Design rounds for a nanobody against the acylneuraminate cytidylyltransferase of Bacillota

A tryptophan on a helix, flanked by a lysine and an arginine, was the most distinctive feature of the site studied here. The target was acylneuraminate cytidylyltransferase from Bacillota, an enzyme of the family that activates sialic acids by coupling them to CMP; the sequence used may be a single domain of it. The binder was a nanobody of 116 residues. Structures and binding outcomes alike were computed, and nothing was measured. Both chains are numbered sequentially as shown, not by an antibody scheme.

Target sequence: MNRIAIIPARSGSKGLPGKNIKKLNGKPLIAYTIEAAKNSNEFDEIIVSTDSQEYANISKSFGANVPFLRDNSLATDKSPTWDAVKEVLTWFQEKRNINFSTVCVLQPTSPLRDSHDIIKAFSVFKVKQAKSVVSVSEVDYNPNLTNILPDNHSLNGFISTDNEKKRRQELEEYYRLNGAIYIRRAEEILKDDPIYTEETYAYIMSKENSIDIDDYIDFLFAEVVMKYKEGSNCDK

Starting nanobody: EVKLVESGGGLVQPGGSLRLSCAASGSILDFFYMGWYRQTPGKQRDLVADIMSESSKYYGDSVKGRFTISRDNTKNTVYLQMNSLKPEDTAVYYCYGIYTASKEYWGQGTQVTVSS

Folding the sequences together gives this model.
């Protein structure tokens, strides 16, 4: 079975300029994802898809391959990740006559998702005979305690009558997509099949591994958690 | 203007060796991916070998073990060392390089002839 990791890294970030190469505890953000993919030993190829020469050079220095720079038309805020994945898959088919069976998208903004998370997600993929596996994490808040806030800021109907009467422990557990791992059969991607079906299963990640970097506050938080985990894994 | 210029083709006896070179010139200095195709008359171009890095090389089945691709980024040049040549290796050899998915470049080709 031929497996490919694809790490999409667009250069245009609004919340934290250059975030994919900004150093987190001494290494570029994207390096943590490249290393997680390498250390998992799950992949025949590890590809960074980027529009930036600088990101490509940094990615190659950490052991990822970059066969080409992403087309500018695919490097916009509105470009779906799956179009960039198809570009890579098509390139391997056309230039090397290689067809991967399985694709794993690993977003660089999840620097704490590690090689063990990747291995476990692939275990779910195999055991469930899934077409897709997507990582999730438990939310810190119950969505039943959230709603749309109208323009007049009224809370009329904000919480349903049933939920007003429940204690916090009586509310159901909710999970969110955390963006850290997407495992899919390549044929599903090439056919534009929907990802969330009867044959899609979750890999549940810990909250601390699920930190997503959007702005500098997230970045600082990720640094602290990473240092804490290093101290906890080593006897002080 | 970006140009790929091949050299090193020629006539050689079976079992012999040749070294092809492909020099890139112009405004694009760092192709991410370079390689060699070959074409015999009446057939489609076949991938011979390609290189992204010293750790990422690919060889077609018919040349694996006999041909070696290498790259000198300081000279912006890719090489194809062809050993143990066979008459079946007779073809026009084309260099190519890729910068983006939509921007690929081809050389004019160099003839390799293997015959006694």
């Amino acid at each position: 079975m031929n497996r490919i990791a694809i790490i999409p890294a667009r250069s245009g970030s609004k919340g934290l300029p250059g975030k994919n190469i900004k150093k987190l505890n001494g290494k570029p953000l994207i390096a943590y994802t490249i290393e997680a993919a390498k250390n998992s030993n799950e992949f025949d190829e590890i590809i960074v898809s980027t529009d930036s020469q600088e990101y490509a050079n940094i990615s190659k220095s950490f052991g990822a391959n970059v066969p080409f720079l992403r087309d500018n038309s695919l490097a916009t805020d509105k470009s779906p990740t799956w179009d960039a994945v198809k570009e890579v898959l098509t390139w391997f088919q056309e230039k090397r006559n290689i067809n991967f069976s399985t694709v794993c998208v690993l977003q660089p903004t999840s620097p704490l998702r590690d090689s063990h998370d990747i291995i476990k997600a692939f275990s779910v993929f195999k055991v469930k005979q899934a077409k897709s596996v997507v990582s999730v994490s438990e939310v810190d808040y119950n969505p039943n305690l959230t709603n749309i806030l109208p323009d007049n800021h009224s809370l009329n109907g904000f919480i349903s009558t049933d939920n007003e009467k429940k204690r916090r422990q009586e509310l159901e557990e909710y999970y969110r997509l955390n963006g850290a791992i997407y495992i899919r059969r390549a044929e599903e991607i090439l056919k534009d099949d929907p990802i969330y079906t009867e044959e899609t299963y979750a890999y549940i990640m810990s909250k601390e591994n699920s930190i997503d970097i959007d702005d500098y506050i997230d970045f600082l938080f990720a640094e602290v958690v990473m240092k804490y985990k290093e101290g906890s894994n080593c006897d002080k | 203007e970006v140009k790929l210029v091949e050299s090193g083709g020629g006539l050689v006896q079976p079992g012999g060796s040749l070294r092809l070179s492909c020099a890139a010139s112009g405004s694009i200095l760092d192709f991410f991916y370079m390689g060699w195709y070959r074409q015999t008359p009446g057939k489609q171009r076949d991938l011979v070998a390609d290189i992204m890095s010293e750790s990422s090389k690919y060889y077609g089945d018919s040349v694996k073990g006999r041909f070696t691709i290498s790259r000198d980024n300081t000279k912006n040049t890719v090489y194809l060392q062809m050993n143990s040549l066979k008459p079946e290796d007779t073809a026009v050899y084309y260099c190519y390089g890729i910068y983006t998915a939509s921007k690929e470049y081809w050389g004019q080709g160099t003839q390799v002839t293997v015959s006694s």

The tryptophan is W91 of the target. Its helix also carries E87, F92, K95 and R96, so an aromatic surface lies beside two positive charges. A second helix contributes Q53, N57 and K60, and the loop from N65 to D71 supplies a greasier patch around V66, P67, F68 and L69. In the starting model, the nanobody's CDR1 placed F32 on this loop and Y33 on W91. CDR2 paired D50 with R96 and set M52 against N65, P67 and W91. CDR3 laid I98 on W91 and K95, and joined E104 to K95 by a salt bridge. Each round below introduced one or more mutations into the running best, which at the outset was the starting nanobody.

1. The first round combined Y33R in CDR1 with Y96Q and E104D in CDR3. In the starting model, Y33 lay against W91 of the target, Y96 came only marginally near K95, and E104 formed a salt bridge with K95. Per the run, the three mutations together appeared to compromise predicted binding, and the running best was unchanged. The model gave no trustworthy placement of the variant, so its new contacts could not be read. One possible reason is that R33 brought positive charge towards a surface already holding K95 and R96, but the three effects could not be separated.

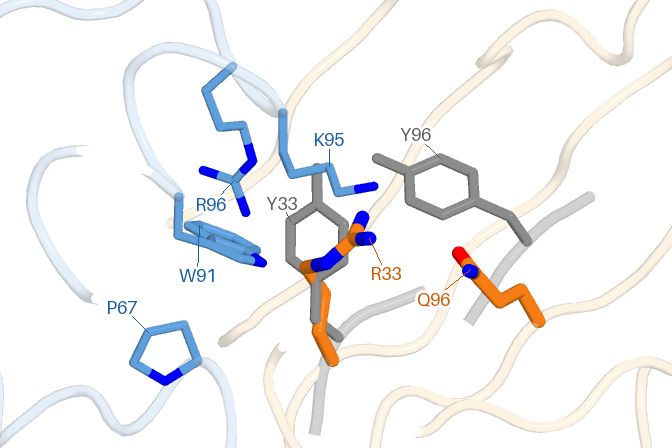
Close-up of Y33R and Y96Q near target residues P67, W91, K95 and R96, with the old side chains in gray, the new ones in orange and the target's residues in blue. Only one of the repeated predictions is pictured each time, with dashes for its possible hydrogen bonds; the text follows the consensus of the predictions, so the two can differ.

2. The second round tested Y58E in CDR2. The tyrosine had rested on R96 of the target. Introduced into the running best, Y58E produced a predicted loss in binding to the target, and the starting nanobody was retained. The variant had no reliably modelled pose. Although glutamate could in principle pair with an arginine, it lacks the aromatic surface of tyrosine, which may have mattered more here; the model did not show which effect dominated.

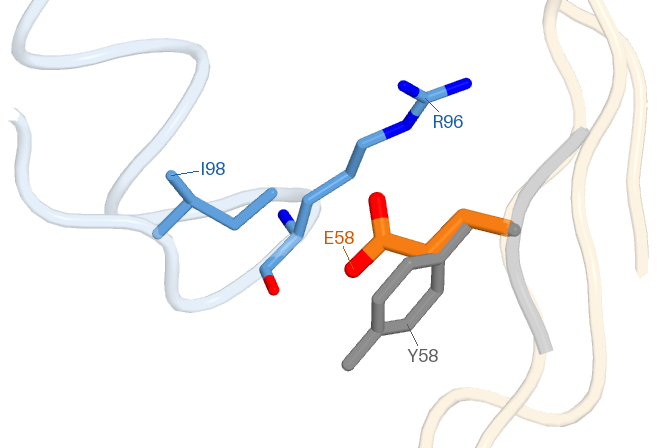
Close-up of Y58E, laid onto the earlier design's pose, with target residues R96 and I98.

3. The third round tested F32V in CDR1. F32 had covered Q53, A56, V66, F68 and L69 of the target, the broadest set of contacts made by any single binder residue. There was reason to expect that F32V made binding to the target weaker, and the mutation was not carried forward. No dependable pose was available for V32. Valine is hydrophobic but much smaller than phenylalanine, so it probably could not cover the same surface, and it offered no polar group in exchange.

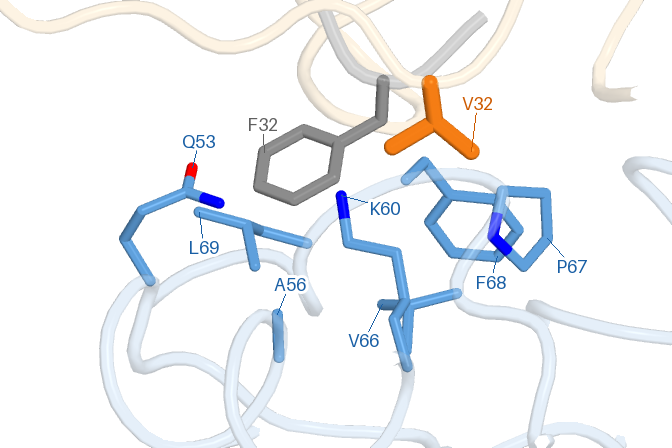
Close-up of F32V with target residues Q53, A56, K60, V66, P67, F68 and L69.

4. The fourth round tested D50T in CDR2. D50 had both lain against R96 of the target and formed a salt bridge with it. Given D50T, the model expected binding that was diminished, and the running best stayed as it was. The new complex was not placed with confidence. Threonine carries no charge and could not have replaced the salt bridge, which is the likeliest reason for the predicted loss.

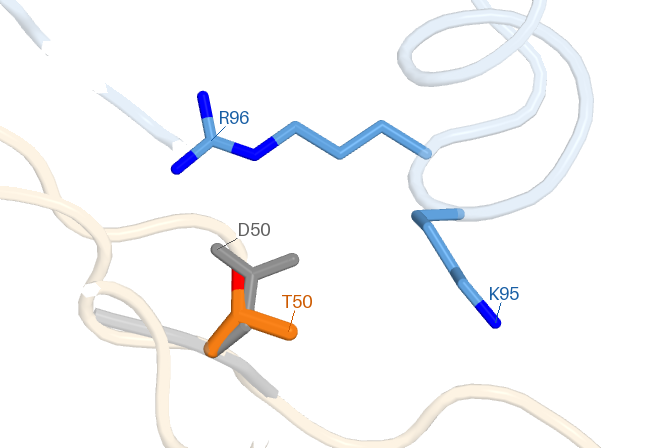
Close-up of D50T, laid onto the earlier design's pose, with target residues K95 and R96.

5. The fifth round returned to CDR1 with F32N, again replacing the phenylalanine that covered Q53, A56, V66, F68 and L69 of the target. Per the run, F32N appeared to boost predicted binding by a large margin, and it became the running best. N32 hydrogen-bonded to K60 and touched V66 and P67. Elsewhere, the binder's L47 reached R96, M52 reached F92 and S56 hydrogen-bonded to E45, while Y99 gave up its contacts with L69 and A101 left F68. Asparagine is also smaller than phenylalanine, so size alone does not separate it from valine; its polar side chain, able to bond with K60, probably does.

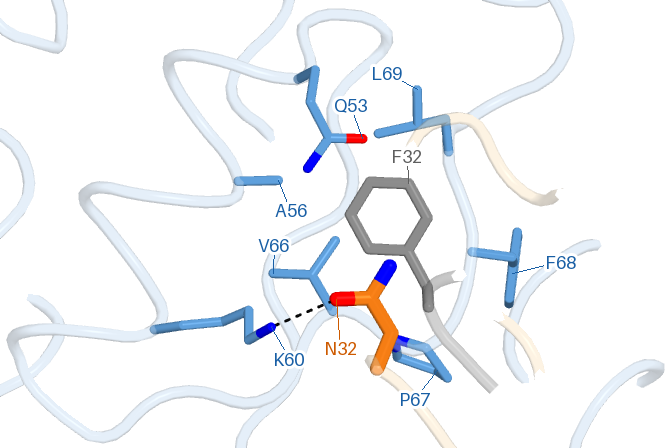
Close-up of F32N with target residues Q53, A56, K60, V66, P67, F68 and L69.

6. The sixth round tested E104D alone, in CDR3. E104 held the salt bridge with K95 of the target. Introduced into the running best, E104D produced a predicted loss in binding to the target, and the design carrying N32 was kept. D104 had no lasting contact with the target. Aspartate has the same charge but a shorter side chain, so it probably fell short of K95.

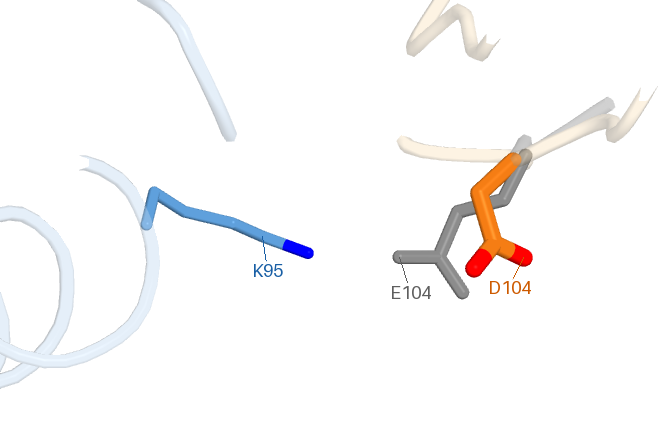
Close-up of E104D with target residue K95.

7. The seventh round tested D50N, at the CDR2 position that formed the salt bridge with R96 of the target. There was reason to expect that D50N made binding to the target much weaker, and it was not adopted. N50 still hydrogen-bonded to R96, but the whole pose shifted. The binder's Y33 moved onto R96 and N32 bonded to Q53, while M52 lost both W91 and F92 and L47 lost R96. The substitution removed a negative charge facing an arginine, and a neutral hydrogen bond was apparently no adequate substitute.

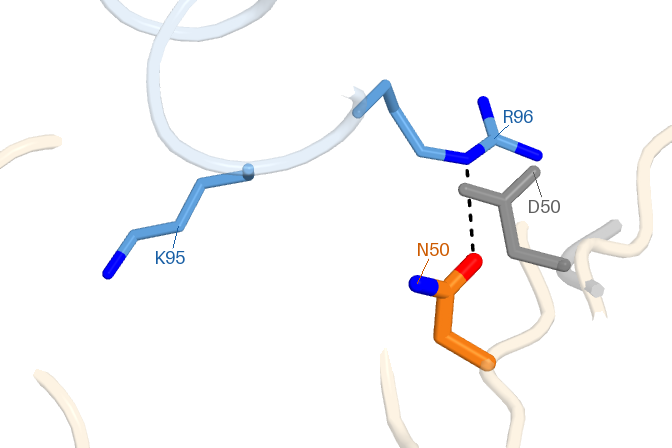
Close-up of D50N with target residues K95 and R96.

8. The eighth round tested S55N in CDR2. S55 sat at the margin of the interface, with only a slight approach to N65 of the target. Given S55N, the model expected binding that was essentially unaltered, and the running best was left in place. N55 made no lasting contact either. A position that contributed so little before and after the change would be expected to tolerate this exchange between polar residues.

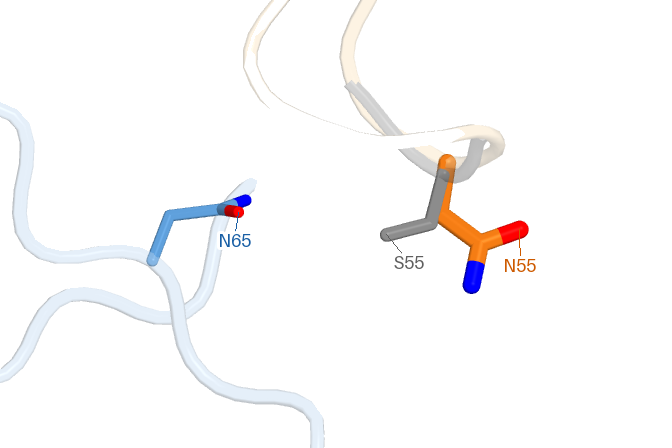
Close-up of S55N with target residue N65.

9. The ninth round tested D30N in CDR1. D30 came only marginally near K60 of the target. Per the run, D30N appeared to boost predicted binding, and it joined F32N in the running best. N30 had no steady contact with the target, and no other contacts were seen to change. The contacts therefore did not explain the gain, particularly as the mutation removed a negative charge from the neighbourhood of a lysine.

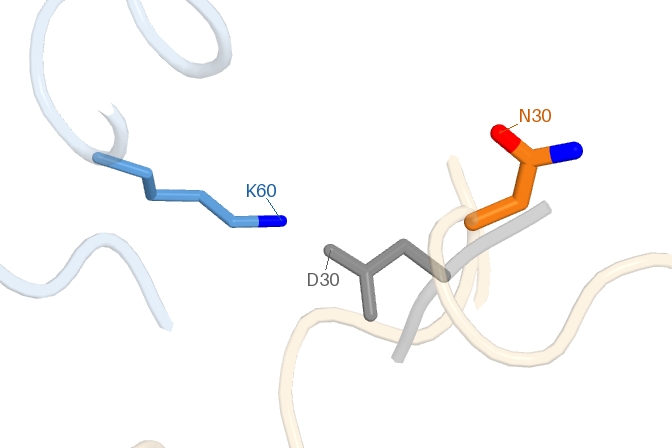
Close-up of D30N with target residue K60.

10. The tenth round tested S102R in CDR3. In the running best, the side chain of S102 hydrogen-bonded to the backbone of L69 in the target. Introduced into the running best, S102R produced a predicted gain in binding to the target and was carried forward. R102 kept the bond to L69, lay against D71 and formed a salt bridge with E87. N32 also gained a hydrogen bond to Q53, while the backbone of A101 lost one to the same residue. The longer, positively charged side chain probably helped by reaching an acidic partner that serine could not pair with.

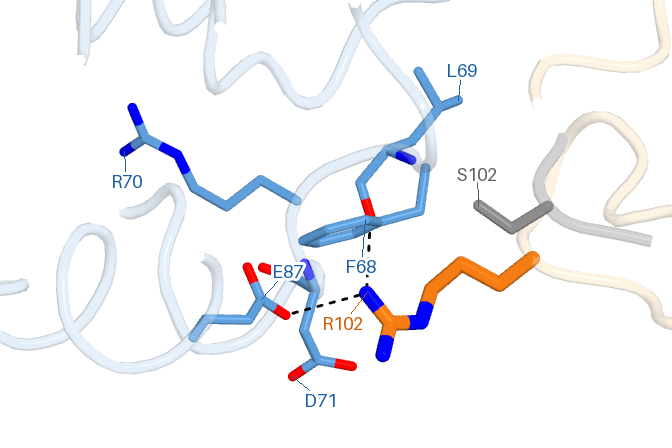
Close-up of S102R with target residues F68, L69, R70, D71 and E87.

11. The eleventh round tested I98Y in CDR3. The binder's I98 had rested on W91 of the target. There was reason to expect that I98Y made binding to the target much weaker, and the running best kept its isoleucine. Y98 turned to P67 and F68 and no longer touched W91. D50 lost its packing on R96 and Y96 its hydrogen bond to K95, although N32 gained a bond to the backbone of V66. The larger side chain was probably not accommodated over W91 in this context.

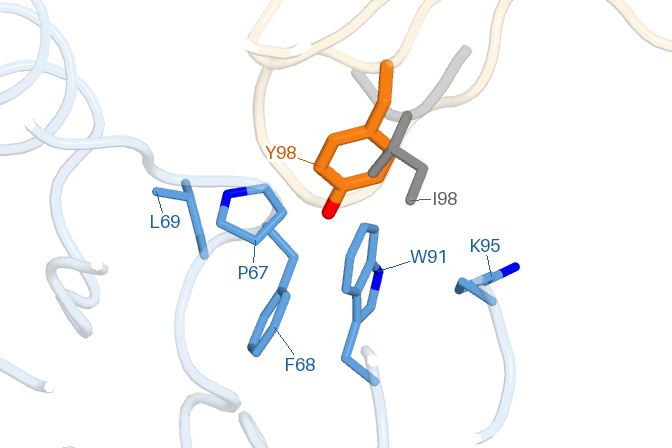
Close-up of I98Y with target residues P67, F68, L69, W91 and K95.

12. The twelfth round tested Y58N in CDR2. Y58 now hydrogen-bonded to the backbone of R96 and lay against both R96 and I98 of the target. Given Y58N, the model expected binding that was greatly diminished, and the mutation was set aside. N58 still touched R96 but lost the hydrogen bond and the contact with the target's I98; the backbone of L29 gained a bond to K60. Loss of the tyrosine's aromatic surface was the likely cost.

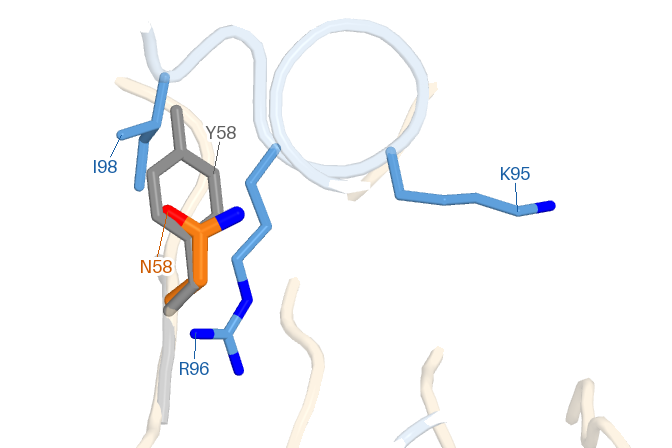
Close-up of Y58N with target residues K95, R96 and I98.

13. The thirteenth round combined Y58N, I98Y and Y99S. Y58 had bonded to the backbone of R96 and covered R96 and I98 of the target, the binder's I98 had lain on W91, and Y99 had no steady contact. Per the run, the three mutations together appeared to boost predicted binding, and all three entered the running best. Y98 now lay on W91 and K95, N58 stayed on R96, and S99 came only slightly near P67. The backbone of L29 bonded to K60, and N32 exchanged its bonds to Q53 and K60 for one to N65 while resting on K60. Y33 left P67. An aromatic residue retained on W91 may have contributed, but Y99S was never tested alone, and the contacts did not show how the partners made Y98 and N58 acceptable.

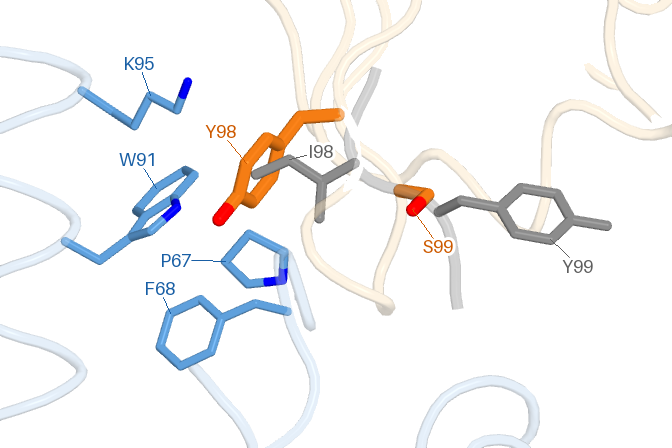
Close-up of I98Y and Y99S with target residues P67, F68, W91 and K95.

14. The fourteenth round tested T100S in CDR3. T100 hydrogen-bonded to Q53 of the target, paired backbone to backbone with L69, and packed against Q53, F68 and L69. Introduced into the running best, T100S produced a predicted loss in binding to the target, and threonine was retained. S100 kept both hydrogen bonds but packed only on L69. N32 exchanged its contacts with N65 for a bond to K60, and R102 packed on E87. Serine lacks threonine's methyl group, which probably accounts for the lost packing.

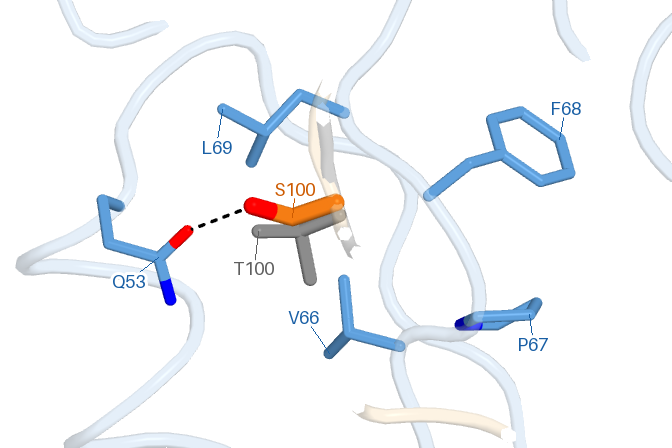
Close-up of T100S with target residues Q53, V66, P67, F68 and L69.

15. The fifteenth round combined D50F and I51V in CDR2 with Y96K in CDR3. D50 held its salt bridge with R96 of the target, I51 barely approached R96, and Y96 hydrogen-bonded to K95. There was reason to expect that the three mutations together made binding to the target much weaker, and none was adopted. The variant's pose could not be trusted. The set removed a negative charge near R96 and added a positive one near K95, a plausible cause of repulsion, though no single mutation could be held responsible.

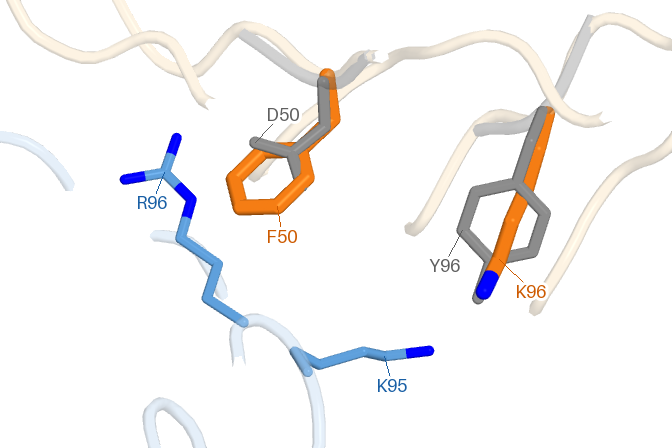
Close-up of D50F and Y96K, laid onto the earlier design's pose, with target residues K95 and R96.

16. The sixteenth round tested T100N, at the position that bonded to Q53 and L69 of the target and packed on Q53, F68 and L69. Given T100N, the model expected binding that was diminished, and the running best was unchanged. N100 preserved both hydrogen bonds but packed only on L69. N32 lost N65 and bonded to K60, the backbone of L29 lost K60, and Y33 bonded to the backbone of K95. Asparagine, like serine, lacks the methyl group of threonine, so the same loss of packing probably applied.

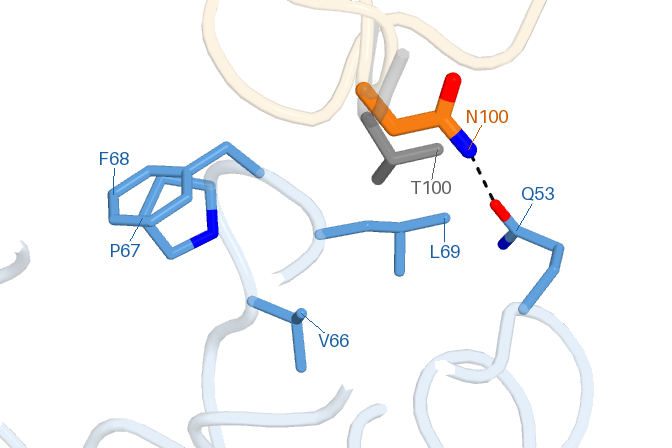
Close-up of T100N with target residues Q53, V66, P67, F68 and L69.

17. The seventeenth round combined L29I, D50W and Y98F. The backbone of L29 had bonded to K60 of the target, D50 had formed the salt bridge with R96, and Y98 had lain on W91 and K95. Per the run, the three mutations together appeared to compromise predicted binding severely, and the running best stood. I29 had no steady contact. W50 packed on M1, F92 and I98 of the target, and F98 kept W91 but exchanged K95 for F68. M52 also lost W91. The missing charge opposite R96 was a likely contributor, but the round did not isolate it.

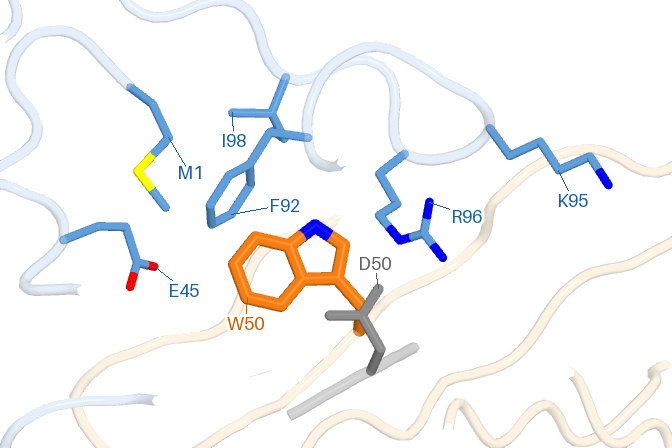
Close-up of D50W with target residues M1, E45, F92, K95, R96 and I98.

The best design overall was therefore the one reached in round 13. It differed from the starting nanobody by D30N, F32N, Y58N, I98Y, Y99S and S102R, and was predicted to bind far better, with a confidently modelled interface.

Sequence of the best design: EVKLVESGGGLVQPGGSLRLSCAASGSILNFNYMGWYRQTPGKQRDLVADIMSESSKNYGDSVKGRFTISRDNTKNTVYLQMNSLKPEDTAVYYCYGYSTARKEYWGQGTQVTVSS

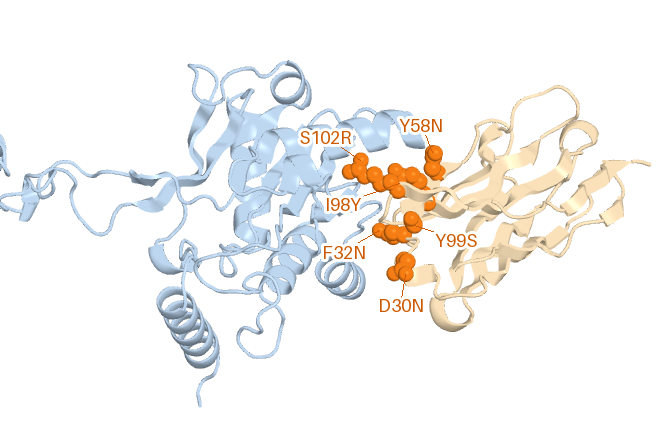
The whole complex, with the target in pale blue, the binder in pale orange and the side chains that differ from the start shown as orange spheres.

Taken together, the predictions favored a binder that matched the charges of this site and kept well-fitted contacts between them. At position 50 they favored aspartate opposite the target's R96: threonine and asparagine were each predicted to be worse, as were the sets containing phenylalanine or tryptophan. At position 104 they favored glutamate, long enough to reach K95, over the shorter aspartate. At position 102, arginine was favored for its pairing with E87.

Position 32 favored a small polar asparagine near K60, N65 and V66 over phenylalanine or valine. Position 100 favored threonine, which combined hydrogen bonds to Q53 and L69 with packing that serine and asparagine did not reproduce. W91 was served by Y33, M52 and Y98 together. Tyrosine at 98 and asparagine at 58 were favored only in company with each other and with S99; each alone was predicted to be much worse, so they are best treated as a set. The benefit of N30 remained unexplained, and position 55 appeared indifferent to the one change tried. The predictions advised against removing the acids that face K95 and R96, and gave reason for caution about adding positive charge beside them.